Interviewer: An arginine on a helix, offering both a charge and a long flank to pack against, marks this site on major sperm protein from Caenorhabditis elegans.

The target sequence is: AQSVPPGDIQTQPGTKIVFNAPYDDKHTYHIKVINSSARRIGYGIKTTNMKRLGVDPPCGVLDPKEAVLLAVSCDAFAFGQEDTNNDRITVEWTNTPDGAAKQFRREWFQGDGMVRRKNLPIEYNP

The binder starts as this nanobody: EVQLVESGGGLVQPGGSLRLSCAASGFTFSNYYMSWVRQAPGKGLEWVATINQDGSEKDYVDSVKGRFTISRDNAKKSLYLQMNSLRAEDTAVYYCAKVFGYGDPWDFDYRGQGTLVTVSS

Predicted structure:
């Protein structure tokens, strides 16, 4: 629990998310998150613009070797008029407490246990 | 399209009770934390309560603890707020809100049109 750091996750794609023009309609891109560690984890997703960049499901629990497919969406926007240079999603995860039910609880991220993070930058092709 | 429709508001005397409901559509309701927020006349939004996906985690603003109970029914895609021991300061338009991700309960994605609760003698 608190004394054991969370192990690794893997994402597919591993380095970035790419959306393609035009940006006058909603876009959806899927990523796969895999718990490659030996312990159950709780994960949650943050984005740099939670109103335009959504992720579904936004949080959950993964047993060892379990994977989830996340839908990353980008609502229509005025490309070139909005600063998107630092857009990204961040996968955050931590070990679940021993004996906890397999149900996400935000409180797991508010305690003394280590939370690990992986950023996936978003590129927007013109 | 995300839609949140609140109901159950009305005029009630101090000490009374009301139960608010919120019908949700256009998203996978069971995937998201949900909140009630309120706005008193002439004031900004105030967070009231938040509930996780299965109802096992509930949080409340201090001023309503012990008086209000948040609940949900995922089969009916509905969110509820049971309000007991109502006080004049609870007068507000109450909104159902879909929370971003798993973060701060103030970080909500969408809210409905609201339902008015008036507590007055």
């Amino acid at each position: 629990a608190q004394s054991v750091p969370p192990g690794d996750i893997q994402t597919q794609p591993g380095t970035k998310i790419v959306f393609n023009a035009p940006y006058d309609d909603k876009h959806t891109y899927h990523i796969k998150v895999i718990n490659s560690s030996a312990r159950r984890i709780g994960y949650g997703i943050k984005t740099t613009n939670m109103k335009r960049l959504g992720v579904d499901p936004p949080c959950g629990v993964l047993d060892p070797k379990e994977a989830v497919l996340l839908a990353v969406s980008c609502d229509a926007f005025a490309f070139g008029q909005e600063d998107t240079n630092n857009d990204r999603i961040t996968v955050e995860w931590t070990n679940t407490p021993d004996g906890a039910a397999k149900q996400f609880r935000r409180e797991w991220f508010q305690g003394d246990g280590m939370v690990r993070r992986k950023n996936l930058p978003i590129e927007y092709n013109p | 399209e995300v839609q949140l429709v609140e109901s159950g508001g009305g005029l009630v005397q101090p000490g009374g009770s009301l139960r608010l409901s919120c019908a949700a559509s256009g998203f996978t309701f069971s995937n998201y934390y949900m909140s009630w927020v309120r706005q008193a006349p002439g004031k900004g939004l105030e967070w009231v309560a938040t509930i996780n996906q299965d109802g096992s985690e509930k949080d409340y603003v201090d001023s309503v603890k012990g008086r209000f109970t948040i609940s949900r029914d995922n089969a009916k895609k509905s969110l509820y707020l049971q309000m007991n021991s109502l006080r004049a300061e609870d007068t507000a338009v109450y909104y159902c809100a879909k929370v971003f991700g798993y973060g701060d309960p103030w970080d909500f994605d969408y809210r409905g049109q609201g339902t008015l609760v008036t507590v007055s003698s």

How should we read the results?

Designer: The structures and the effects of each change are all computed, not measured. Numbering runs sequentially along each chain, without an antibody scheme.

Interviewer: What happens with N52D and E57S, both in CDR2?

Designer: Predicted binding is greatly reduced. In the starting binder, N52 hydrogen-bonds to the backbone of target F104, while E57 lies against target R105 and R106 and bonds to the backbone of R106 and E107. The candidate has no reliable pose, and neither change can be blamed alone.

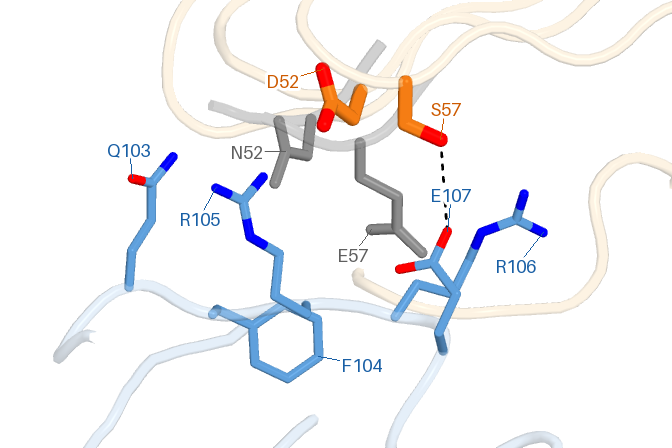
N52D and E57S beside target Q103 through E107, with old side chains gray, new ones orange and target residues blue. Throughout, dashed lines are the polar contacts of just the one model drawn; the text counts only contacts that most of the models share.

Interviewer: And Y32L in CDR1 with P105Q in CDR3?

Designer: The pair is predicted to impair binding severely. Binder Y32 originally bonds to target D56 and rests on P58, and binder P105 leans on that arginine, target R106. The new placement is too uncertain to interpret.

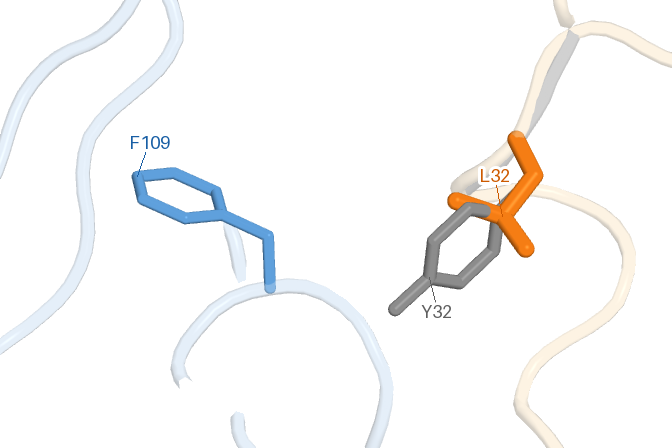
Y32L near target F109, with the old binder overlaid on the new pose.

Interviewer: What about G101F with Y102A in CDR3?

Designer: They are predicted to weaken binding greatly, and no dependable pose emerges. Binder G101 only grazes the target, but Y102 sits against target G44, K46, C59, F104 and F109 and bonds to E92. Removing that ring could empty a pocket, or replacing glycine could strain the loop.

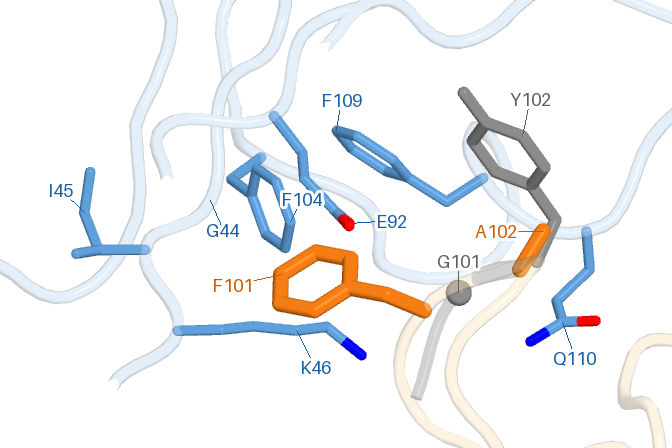
G101F and Y102A near target G44, K46, E92, F104 and F109, with the old binder overlaid on the new pose.

Interviewer: How do F100Y and Y102F fare together?

Designer: Predicted binding is essentially unchanged, so the start remains the running best. Binder position 100 keeps target M50 but loses K51. F102 fills the same pocket without the bond to target E92, while the backbone of binder G103 gains one to target R106. Gains and losses may cancel.

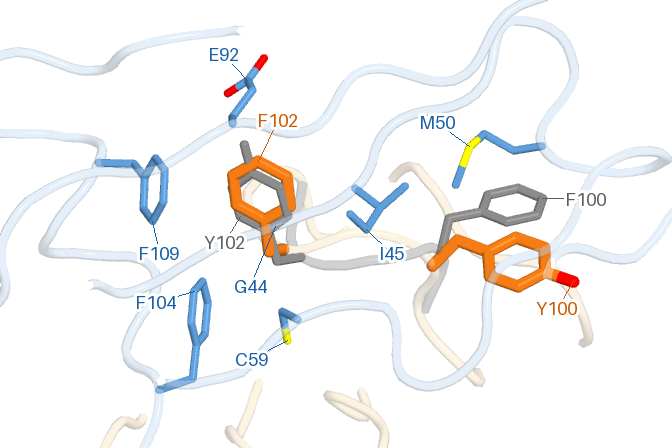
F100Y and Y102F among target M50, C59, E92, F104 and F109.

Interviewer: What does D54Y do in CDR2?

Designer: It is predicted to improve binding slightly, and it is carried forward. The aspartate touches only target Q103, whereas tyrosine also reaches F104, plausibly adding aromatic packing. The hydrogen bond to target Q103 passes from binder Q53 to S56.

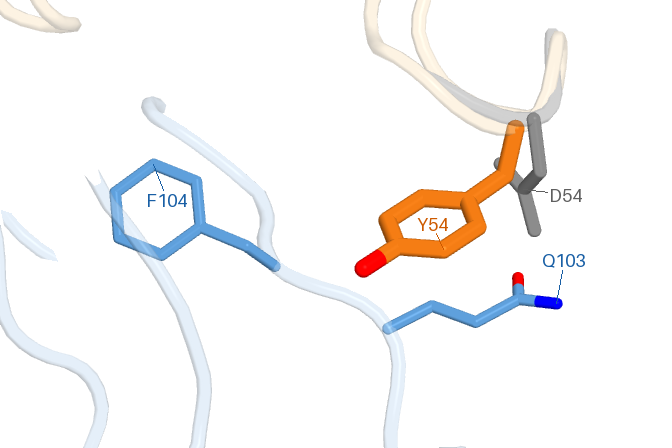
D54Y beside target Q103 and F104.

Interviewer: On that design, what about Y32F?

Designer: Predicted binding is about the same, and tyrosine stays. The ring still rests on target D56 and P58. Its hydrogen bond to D56 disappears, but binder T28 supplies one, and binder E57 gains a salt bridge to target R106. The hydroxyl seems replaceable.

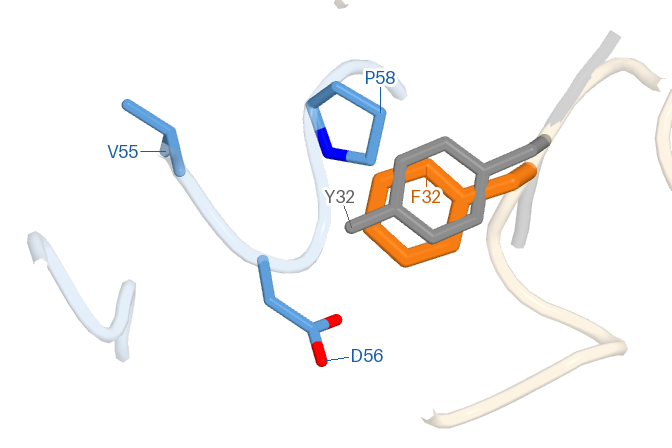
Y32F beside target V55, D56 and P58.

Interviewer: And D109F, near the end of the binder's CDR3?

Designer: This is predicted to strengthen binding and becomes the running best. The contacts don't explain why: both side chains merely brush target M50, and binder F100 loses touch with target K51.

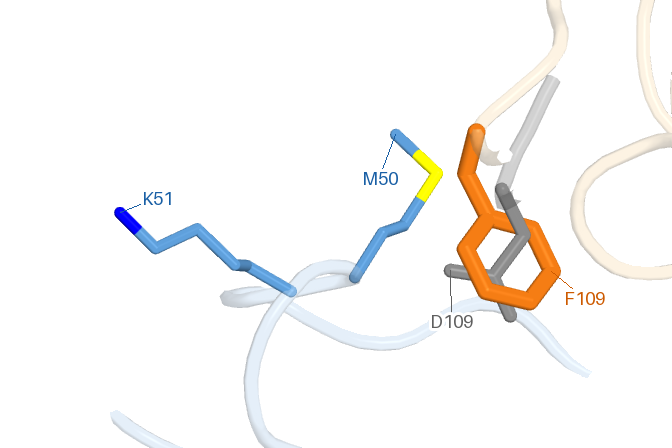
Binder change D109F near target M50 and K51.

Interviewer: What does Y32L do by itself?

Designer: Predicted binding is sharply reduced. Leucine keeps target P58, and binder T28 again takes over the bond to target D56. But binder Y33 loses its packing on target F104 and its bond to the R106 backbone, and binder N52 loses its bond to the F104 backbone. Since phenylalanine is tolerated, a flat ring here probably helps seat the neighboring residues.

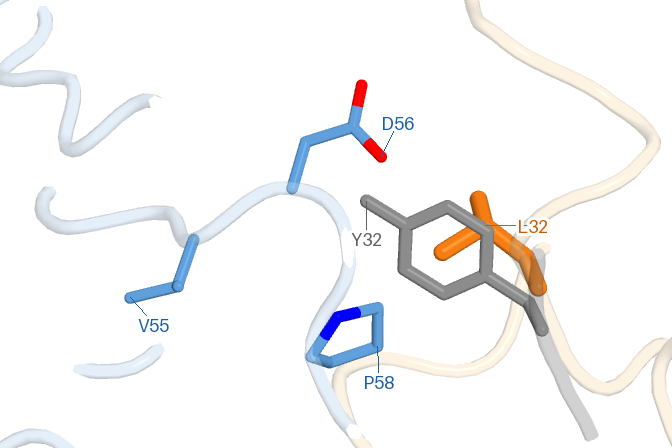
Y32L beside target V55, D56 and P58.

Interviewer: And P105Q by itself?

Designer: It is also predicted to impair binding severely, so either half of the earlier pair suffices for a large loss. Proline rests against target R106, while the glutamine candidate has no trustworthy pose. Proline restricts the backbone and may hold CDR3 in shape.

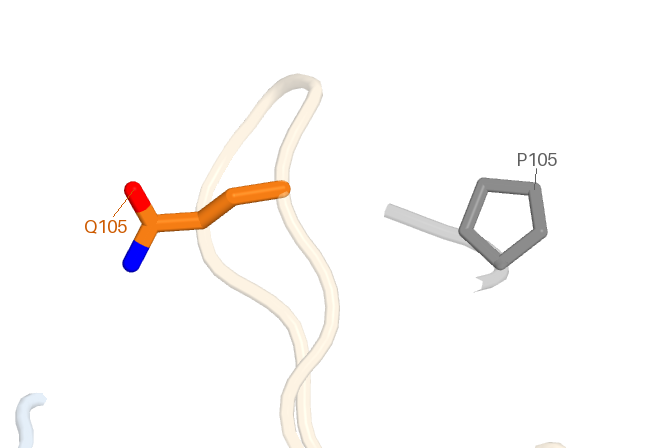
P105Q with the old binder overlaid on the new pose and no target residue close enough to draw.

Interviewer: What comes of V99L with F100W in CDR3?

Designer: Predicted binding is improved, and both changes join the running best. Binder F100 touches only target M50. W100 spreads across target I45, K46, T47, M50, L53, G54 and V55 and bonds to the L53 backbone, which suits a larger ring bearing an NH donor. L99 just skims target R106, where valine has no steady contact.

Elsewhere, binder Y32 gains a bond to the target V55 backbone. Binder P105 comes away from target R106, suggesting that its value lies more in loop shape than in that contact.

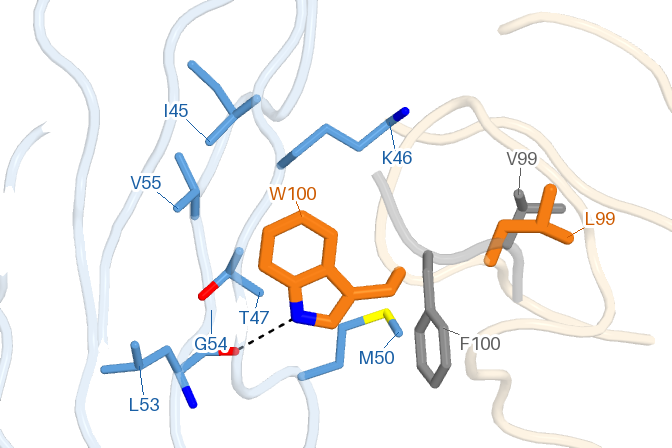
V99L and F100W with target I45, T47, M50, L53 and V55.

Interviewer: From there, what about W100L?

Designer: It is predicted to weaken binding. Leucine reaches only target M50 and K51, giving up the broad packing and the bond to L53. Binder L99 is still present, so this isolates a contribution from tryptophan that a smaller hydrophobic residue apparently cannot match.

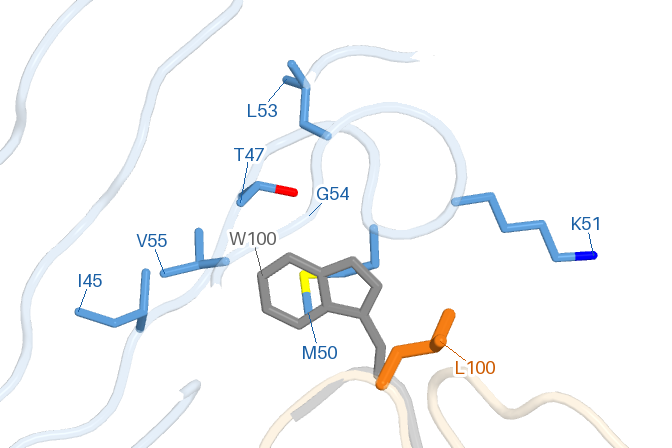
W100L among target I45, M50, K51, L53 and V55.

Interviewer: How does Y102F fare alone?

Designer: Predicted binding is probably reduced, though that is uncertain, and tyrosine stays. The ring keeps its packing but cannot bond to target E92. Binder Y32 also loses its bond to target V55, and binder F109 replaces F108 against target M50 and K51. The hydroxyl may help, but its removal alongside F100Y is neutral, so any benefit seems to depend on context.

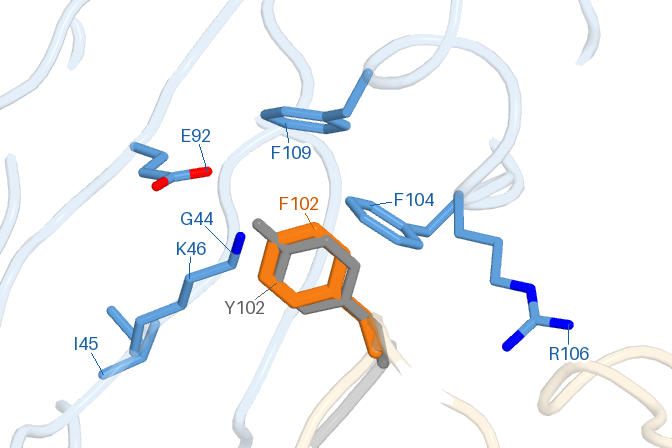
Y102F among target G44, K46, E92, F104, R106 and F109.

Interviewer: And W100D?

Designer: That is predicted to impair binding. Of tryptophan's partners on the target, aspartate retains only M50. As leucine also falls short, lost reach and the missing backbone bond are likelier causes than charge alone.

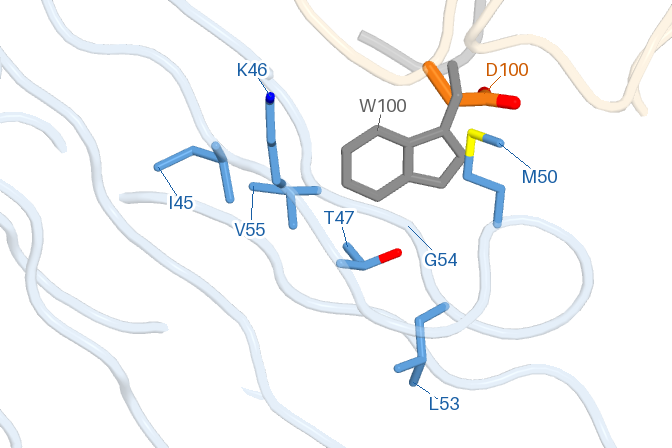
W100D among target I45, K46, M50, L53 and V55.

Interviewer: What about F108Y in CDR3?

Designer: Predicted binding is effectively unchanged, and the running best stands. Phenylalanine lies against target M50 and K51, whereas tyrosine makes no lasting contact. Binder D104 gains a salt bridge to target K46 and binder W106 meets M50, which may compensate.

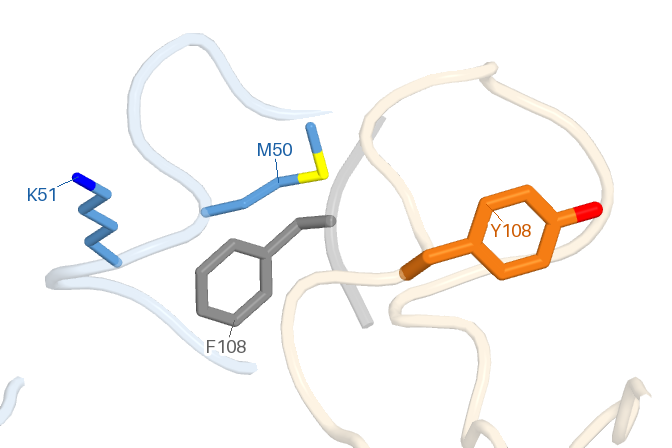
F108Y near target M50 and K51.

Interviewer: Which design is best overall?

Designer: The one carrying D54Y, V99L, F100W and D109F. Its predicted binding is greatly improved over the start, and its interface is modelled with confidence.

Its sequence is: EVQLVESGGGLVQPGGSLRLSCAASGFTFSNYYMSWVRQAPGKGLEWVATINQYGSEKDYVDSVKGRFTISRDNAKKSLYLQMNSLRAEDTAVYYCAKLWGYGDPWDFFYRGQGTLVTVSS

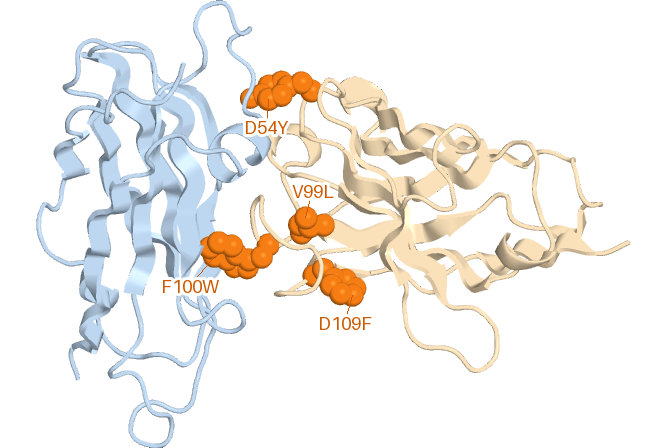
The whole final complex, with the target pale blue, the binder pale orange and side chains that differ from the start as orange spheres.

Interviewer: So what does this target want from a binder?

Designer: The predictions favor aromatic rings laid against its strands. That means tryptophan at binder position 100, reaching the target L53 backbone, a ring at 102, probably best as tyrosine bonded to target E92, and tyrosine or phenylalanine at 32, over target D56 and P58.

Around target R106, they favor keeping the backbone hydrogen bonds made by binder Y33, N52 and E57 and the salt bridge from binder D59, although none is tested alone. In the binder they also favor proline at 105, tyrosine at 54 by a slight margin, and phenylalanine at 109 for unclear reasons. Leucine at 99 has no separate evidence.

They disfavor leucine at 32, leucine or aspartate at 100, glutamine at 105, and the pairs N52D with E57S and G101F with Y102A. At binder positions 32 and 102, losing a hydroxyl appears to cost much less predicted binding than changes that take away the ring.